Minibinder variants against the iron transporter FeoA

The target is the iron transporter FeoA, from the Terrabacteria group.

Target sequence: MYLCDGTVGNSYKVKEIKLPINIEKRLEALGMTQGTPIEVLNSKGHGILIVKIRGTRFALGRNITKNILVG

Starting binder sequence: DEKEYRKEFKEFIKIVVEIMKEEGINLKPKRESSGGKVYLAESNKRTLLAENLGKYGPAARLYDIKDKEKAEKDFEKNVKLSQ

Predicted complex (target, then binder):
Amino acid sequence: MYLCDGTVGNSYKVKEIKLPINIEKRLEALGMTQGTPIEVLNSKGHGILIVKIRGTRFALGRNITKNILVG
Amino acid sequence: DEKEYRKEFKEFIKIVVEIMKEEGINLKPKRESSGGKVYLAESNKRTLLAENLGKYGPAARLYDIKDKEKAEKDFEKNVKLSQ
Repeated sequence: MYLCDGTVGNSYKVKEIKLPINIEKRLEALGMTQGTPIEVLNSKGHGILIVKIRGTRFALGRNITKNILVG
Repeated sequence: DEKEYRKEFKEFIKIVVEIMKEEGINLKPKRESSGGKVYLAESNKRTLLAENLGKYGPAARLYDIKDKEKAEKDFEKNVKLSQ
């Protein structure tokens, strides 16, 4: 499943980031590596997710979250 | 197309600001890069740094106010990367 379909209150582990290497490396610098839990804190309008990664809160647009495979 | 990406970015910022307001964090605009690719907003508690990654969409990081100087440095860094 993809992160964009994640539900509030659940955590998901990153399996694969299907984005160009320069974008992938930026996300990895935020702590989004294989096996890292991503906690979905809020979901508002059009696929925007508020997530928590290693204690830091991020907002991610749909074009990012639709390309992150999770399990 | 850049116009579509800028429109998406402005809408993203609006939605994120509203979410933070519901949590008691009243972000006000502070800086925006020329071309509208990097955006900085601030409250007394938090700093928001948002970036428009073009076709890969928008993303933002929320910093604690104690890290506002890091957020400002990251703003400058991201402006350089967007050029």

All structures and effects on binding here are computed rather than measured, reflecting a prediction model's assessment of the interface.

Round 1 combines I19L and A60I. In the binder's first helix, I19 rests against target K44 and I50, while A60, in strand 4, shares a backbone hydrogen bond with target A59. The pair ranks far lower than the start, which remains the running best. The model can no longer place the binder reliably. A branched side chain at 60 may crowd the paired strands, but either replacement could be responsible.

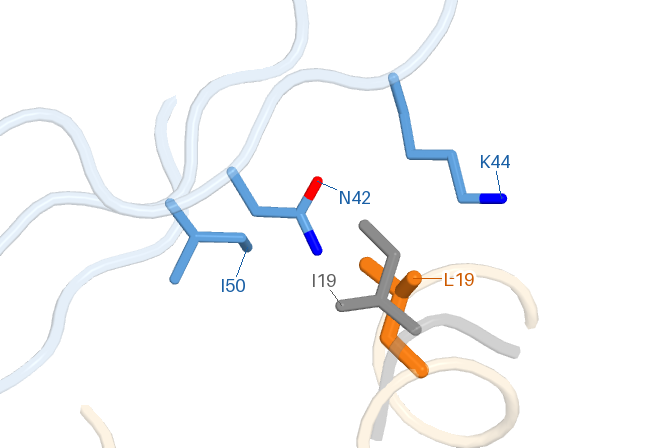
Binder I19L with target N42, K44 and I50, showing the old side chain in gray, the new one in orange and target residues in blue. Throughout, dashed lines are the polar contacts of just the one model drawn; the description keeps to bonds found in a majority of the models.

Round 2 makes N78D in the binder's second helix, where asparagine hydrogen bonds to target R26. Predicted affinity is essentially unchanged. Aspartate only grazes R26 despite its complementary charge, which suggests that the original bond contributes little.

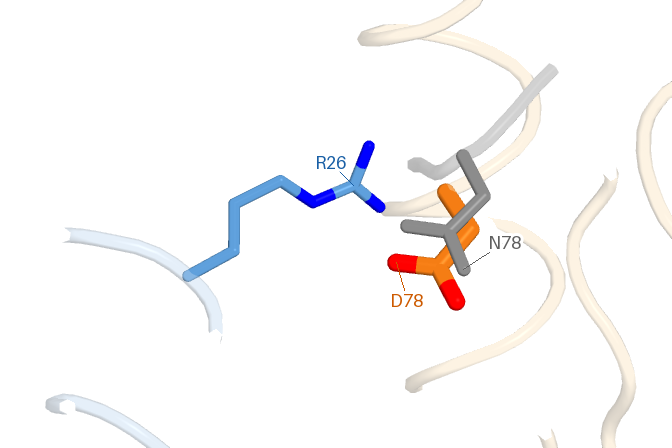
Binder N78D beside target R26.

Round 3 tries Y56F in strand 4, where the binder's tyrosine lies against target P20 and I23. The variant ranks about level with the start. Phenylalanine keeps both contacts and adds target L19, so the hydroxyl seems dispensable on this nonpolar patch.

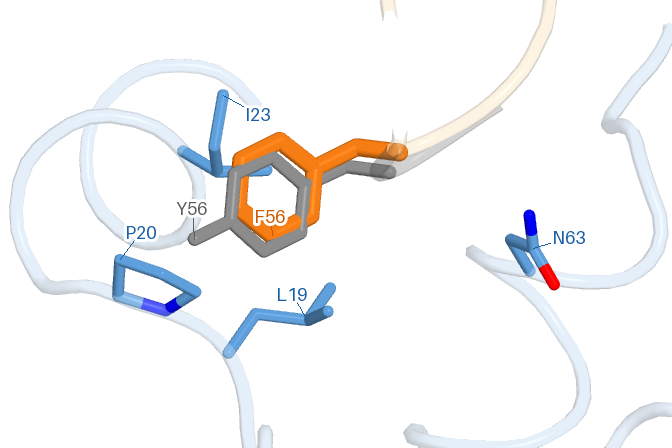
Binder Y56F with target L19, P20, I23 and N63.

Round 4 changes two neighbors in strand 4, with A60E and R61Y. Binder A60 pairs with the backbone of target A59, and R61 lies across target T56 and F58. The variant underperforms severely in silico. No dependable bound arrangement emerges. Burying a charge at 60 or forcing in a ring at 61 could disturb the strand pairing, but their effects cannot be separated.

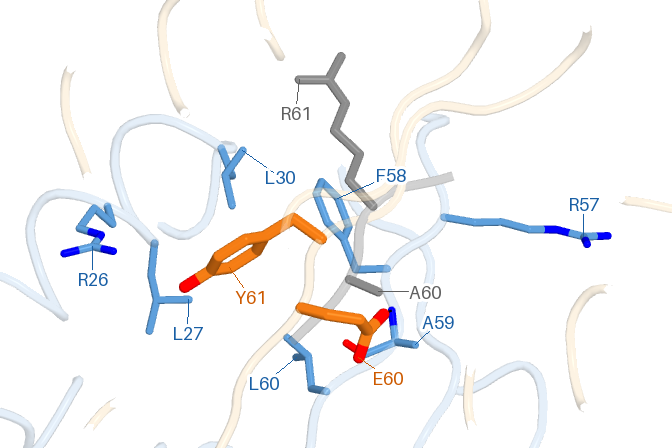
Binder R61Y and A60E with target R26, L27, L30, R57, F58, A59 and L60.

Round 5 returns with Y56M to the binder tyrosine that covers target P20 and I23. The ranking hardly moves. Like phenylalanine, methionine touches target L19, P20 and I23, suggesting that this site needs hydrophobic surface more than a ring.

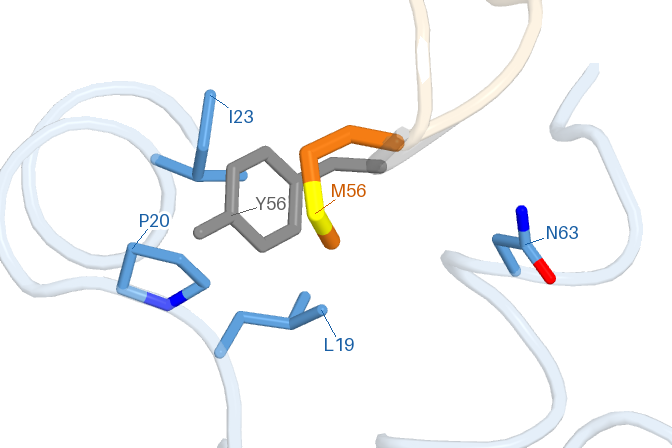
Binder Y56M with target L19, P20, I23 and N63.

Round 6 introduces V79K in helix 2, at a valine with no consistent target contact. It is expected neither to help nor to hurt. Lysine also stays clear of the target, which probably explains why the added charge matters so little.

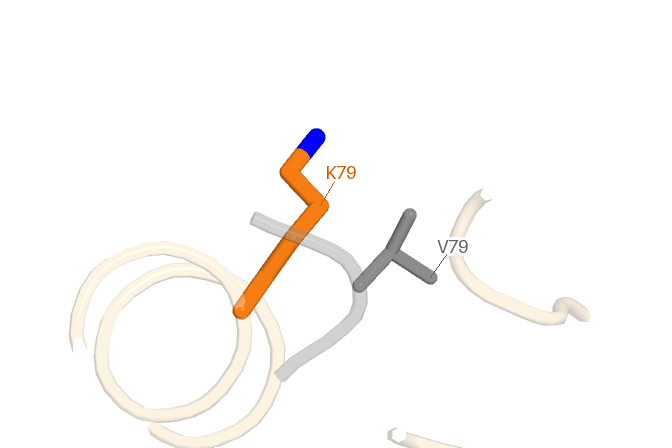
Binder V79K, with no target residue near enough to draw.

Round 7 pairs L53K with A60I. Binder L53, in strand 3, contacts target I23, and A60 bonds to the backbone of target A59. Predicted affinity decreases sharply, and the binder's placement becomes uncertain. A60I has now appeared in two such results, making it a suspect, although putting lysine against nonpolar I23 could be costly too.

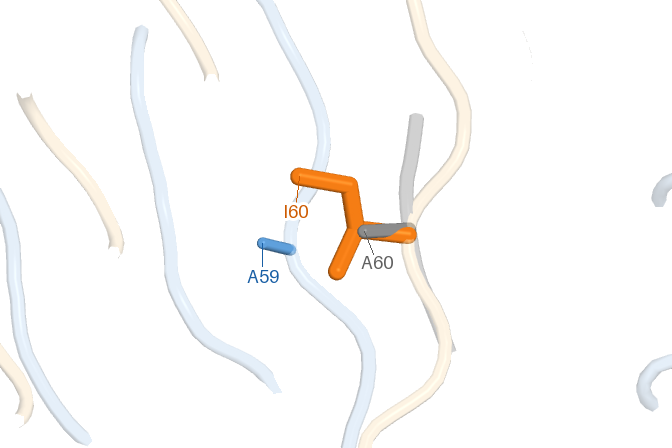
Binder A60I beside target A59.

Round 8 makes E23Q and K55H. Binder E23, in helix 1, forms a salt bridge with target R57, and the loop residue K55 hydrogen bonds through its backbone to target N63. The variant performs much like the start in silico. Q23 loses the bridge and only brushes target N42, while H55 keeps the backbone bond, which needs no particular side chain. The bridge appears to be expendable.

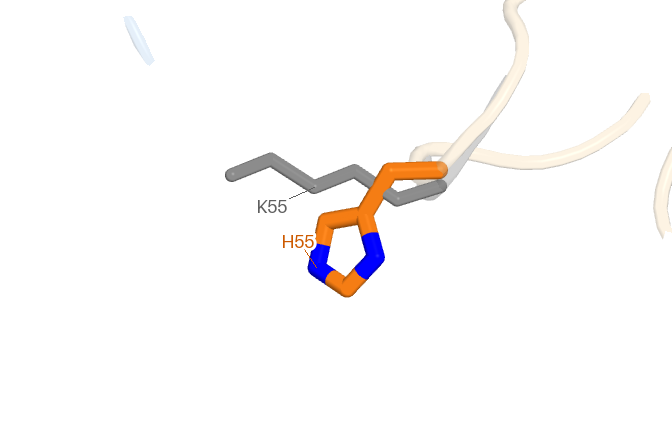
Binder K55H, with no target residue within drawing range.

Round 9 combines E32Q and E51A. Binder E32, in strand 1, has no lasting target contact, whereas E51, in strand 3, forms a salt bridge with target R26. The pair ranks higher and becomes the running best, so both replacements are carried forward. Neither new residue engages the target steadily, and the binder also loses the K55 bond to target N63 and the P58 packing against target G61. These contacts do not explain the gain. Possibly, stripping water from E51 costs more than its bridge repays, but neither replacement is tested alone.

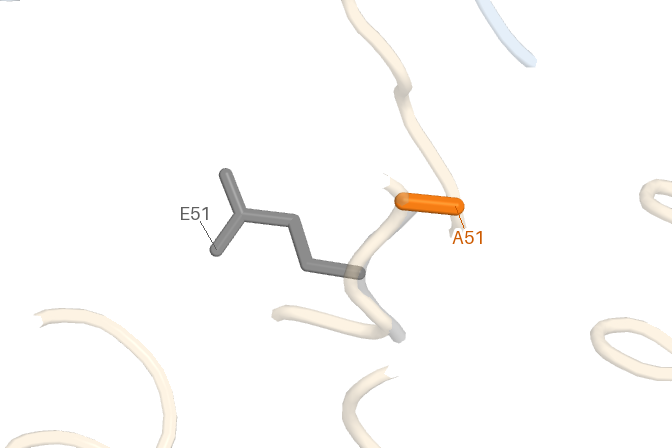
Binder E51A, with the old binder laid onto the new pose and no target residue close enough to draw.

Round 10 tests R61F, at the strand 4 arginine that leans on target T56 and F58. It is expected to hurt binding badly. Phenylalanine keeps target F58 and reaches L30 but leaves T56. A rigid, wholly nonpolar ring probably fits poorly here, which would agree with the result for the pair containing R61Y.

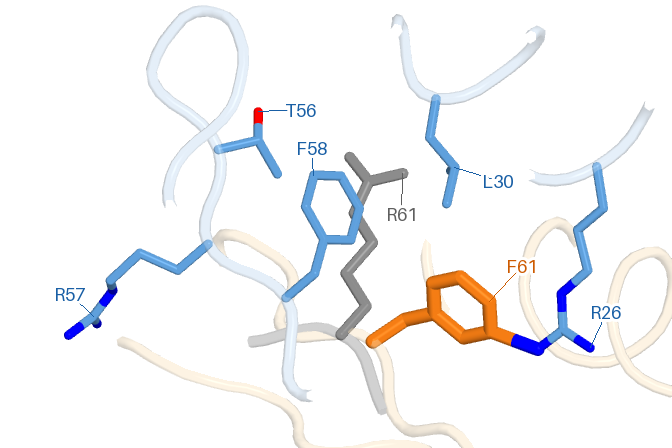
Binder R61F with target R26, L30, T56, R57 and F58.

Round 11 makes A51V in strand 3, where alanine has no regular contact with the target. Predicted affinity increases greatly, and V51 joins the running best. Valine meets target L30, as does binder L49, and binder L53 gains contact with target I23. Valine favors strands and offers more nonpolar surface than alanine without glutamate's charge, so it likely completes a hydrophobic patch. That apparently outweighs the costs: binder R46 approaches the similarly charged target R57, and binder F12 and I19 lose touch with target G61 and N42, respectively.

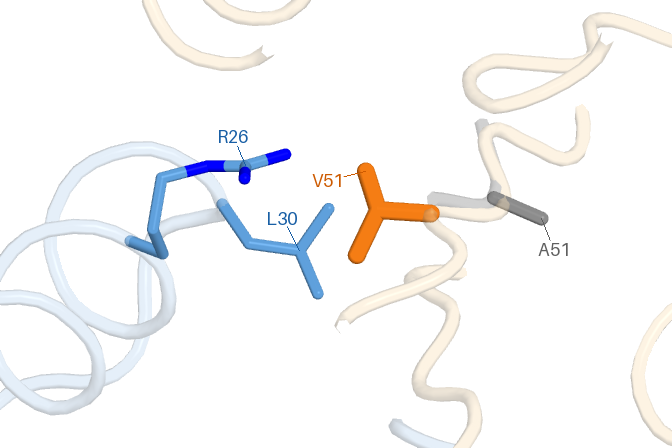
Binder A51V with target R26 and L30, the old binder laid onto the new pose.

Round 12 brings R46L and P58Q together. Binder R46, in strand 3, sits near the positive target R57, and P58, in strand 4, both touches target G61 and shares a backbone hydrogen bond with it. The pair outperforms the running best in silico, and both replacements are kept. L46 only skims R57, Q58 retains the backbone bond, and binder F12 regains target G61. Less charge repulsion and a strand freed from proline's constraint are both plausible reasons, and neither can be singled out.

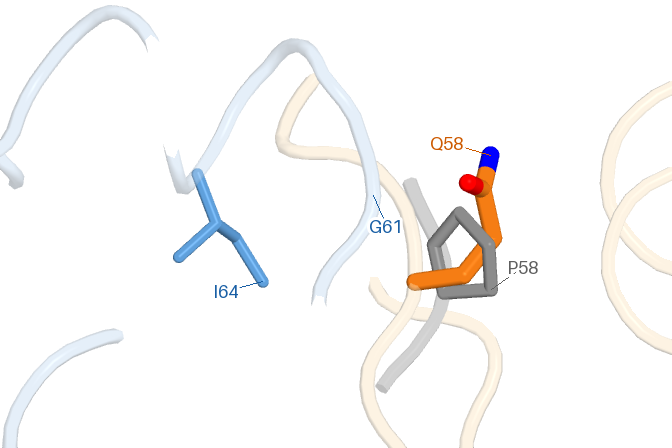
Binder P58Q with target G61 and I64.

Round 13 alters strand 3 with L49P and L53V. Binder L49 contacts target L30, and L53 contacts target I23 and R26. The variant ranks far below the running best. P49 makes no stable contact, V53 reaches only I23, and binder V51 and R61 both let go of target L30. New contacts elsewhere, including a salt bridge from binder E11 to target R62, do not compensate. Proline, which lacks a backbone NH, may distort the strand, though the shorter side chain at 53 may also contribute.

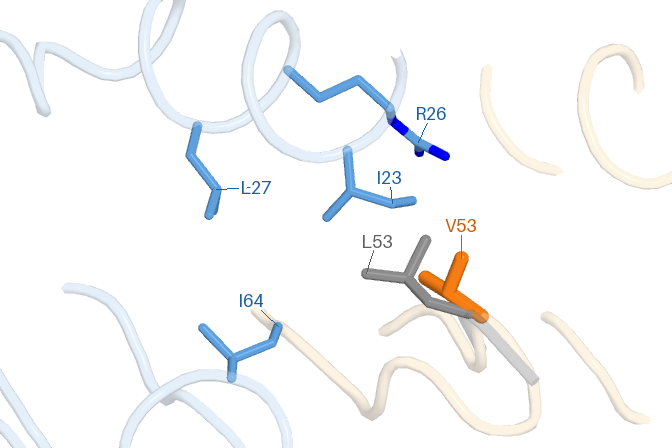
Binder L53V with target I23, R26, L27 and I64.

Round 14 tries E23W and K77F. Binder E23 forms its salt bridge with target R57, and K77, in helix 2, rests on target A29. Predicted affinity stays about the same. W23 settles against target I50, F77 keeps A29, and binder D64 now pairs with R57. The new interactions may simply balance the lost one.

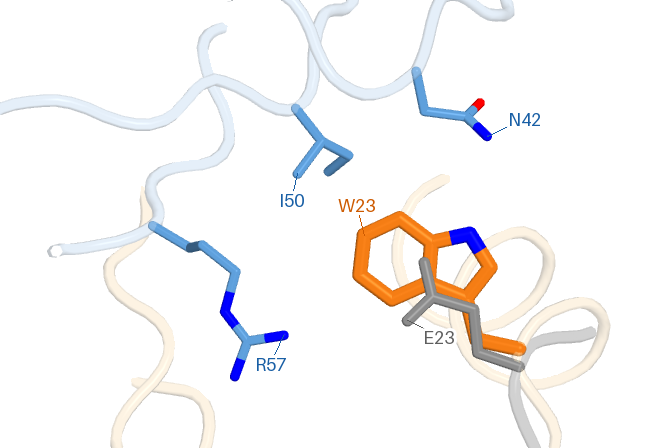
Binder E23W with target N42, I50 and R57.

Round 15 tests I19L alone, at the helix 1 isoleucine now touching target N42, K44 and I50. The ranking is little changed. Leucine keeps K44 and I50, so either aliphatic shape seems adequate. This points toward A60I as the problem in round 1, although the surrounding design has since changed.

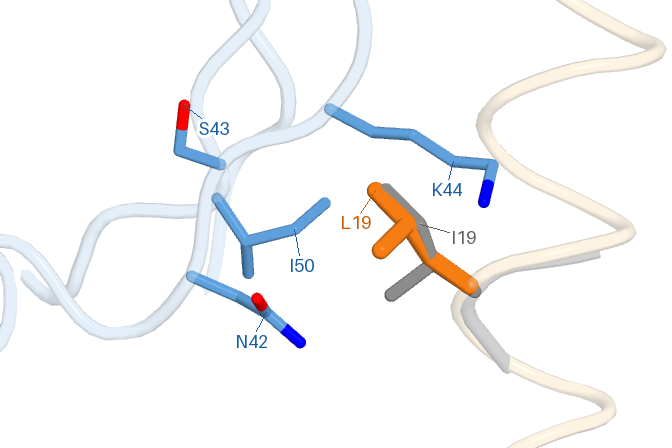
Binder I19L with target N42, S43, K44 and I50.

Round 16 makes K77T, shortening the binder side chain that lies on target A29. No real effect on binding is expected. Threonine has no persistent target contact, implying that this peripheral packing is worth little.

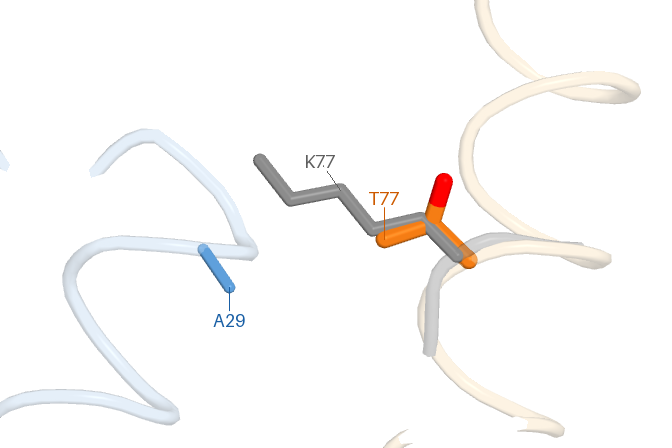
Binder K77T beside target A29.

Round 17 combines Q58E and A60G, at strand 4 residues whose backbones bond to target G61 and A59, respectively. The variant ranks alongside the running best. Both bonds survive, while binder E18, L46 and K77 gain interactions with target K44, R57 and A29, in that order. Tolerance of glycine at 60, set against the poorly ranked pairs containing isoleucine or glutamate, suggests that space there is limited.

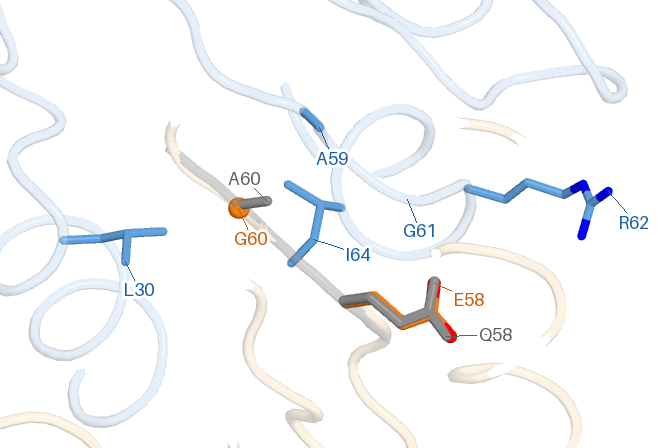
Binder Q58E and A60G with target L30, A59, G61, R62 and I64.

Round 18 tests R61T. The binder's arginine now hydrogen bonds to the backbone of target L30 and lies against L30, T56 and F58. Performance in silico holds steady. Threonine preserves the bond and the F58 contact; elsewhere, binder N78 gains a bond to the backbone of target A29, and L53 loses target I23. Since T56 contact is lost here too, the penalty for phenylalanine more likely reflects its ring or its lack of polarity.

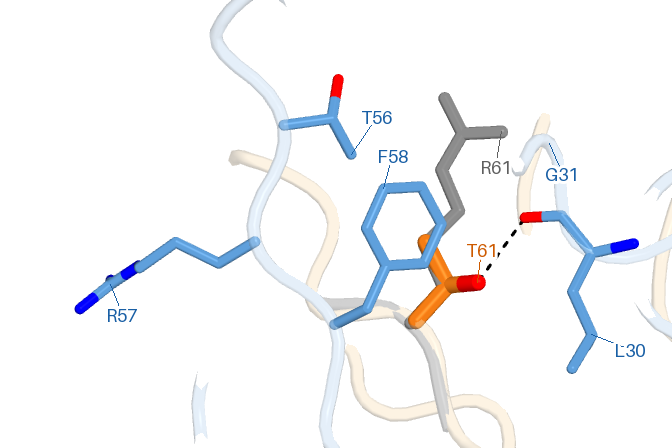
Binder R61T with target L30, G31, T56, R57 and F58.

Round 19 pairs Q58E with K77E. Binder Q58 shares a backbone bond with target G61, and K77 touches target A29. Predicted affinity scarcely shifts. E58 keeps its bond and E77 loses steady contact, consistent with a mainly backbone role for 58 and a minor one for 77.

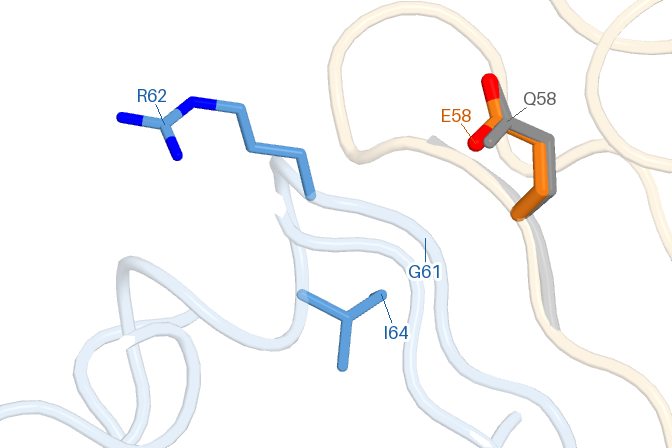
Binder Q58E with target G61, R62 and I64.

The best design overall is the one from round 12. It carries E32Q, R46L, E51V (by way of alanine) and P58Q, ranks far higher than the start, and has a confidently predicted interface.

Final binder sequence: DEKEYRKEFKEFIKIVVEIMKEEGINLKPKRQSSGGKVYLAESNKLTLLAVNLGKYGQAARLYDIKDKEKAEKDFEKNVKLSQ

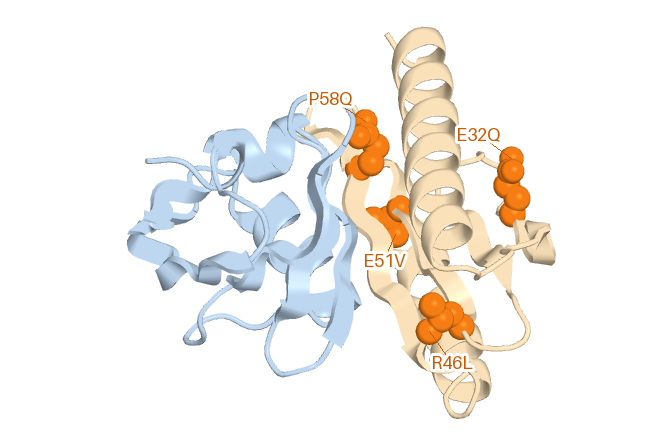
The whole final complex, with the target in pale blue, the binder in pale orange and side chains that differ from the start as orange spheres.

Against FeoA, the predictions favor a binder strand whose positions 58, 60 and 62 pair through the backbone with target G61, A59 and R57. Position 60 appears to need a small residue, alanine or glycine, while 58 accepts glutamine or glutamate. Position 61 suits arginine or threonine, both of which can touch target F58 and hydrogen bond to the backbone of L30.

They also favor nonpolar cover around that strand. Binder L49 and V51 meet target L30, with valine at 51 giving the clearest gain from a single replacement. Binder L53 and a sizable hydrophobic residue at 56 cover target I23. In helix 1, binder F12, I15, V16 and I19 lie over target I48, I50 and A59, although of these only 19 is varied.

The salt bridges from binder 23 and 51 seem dispensable, and positions 77 to 79 tolerate the replacements tried. The predictions argue against an aromatic ring at binder 61. With less certainty, because the evidence comes from paired replacements, they also disfavor bulk at 60, proline at 49, lysine at 53 and a positive charge at 46 facing target R57.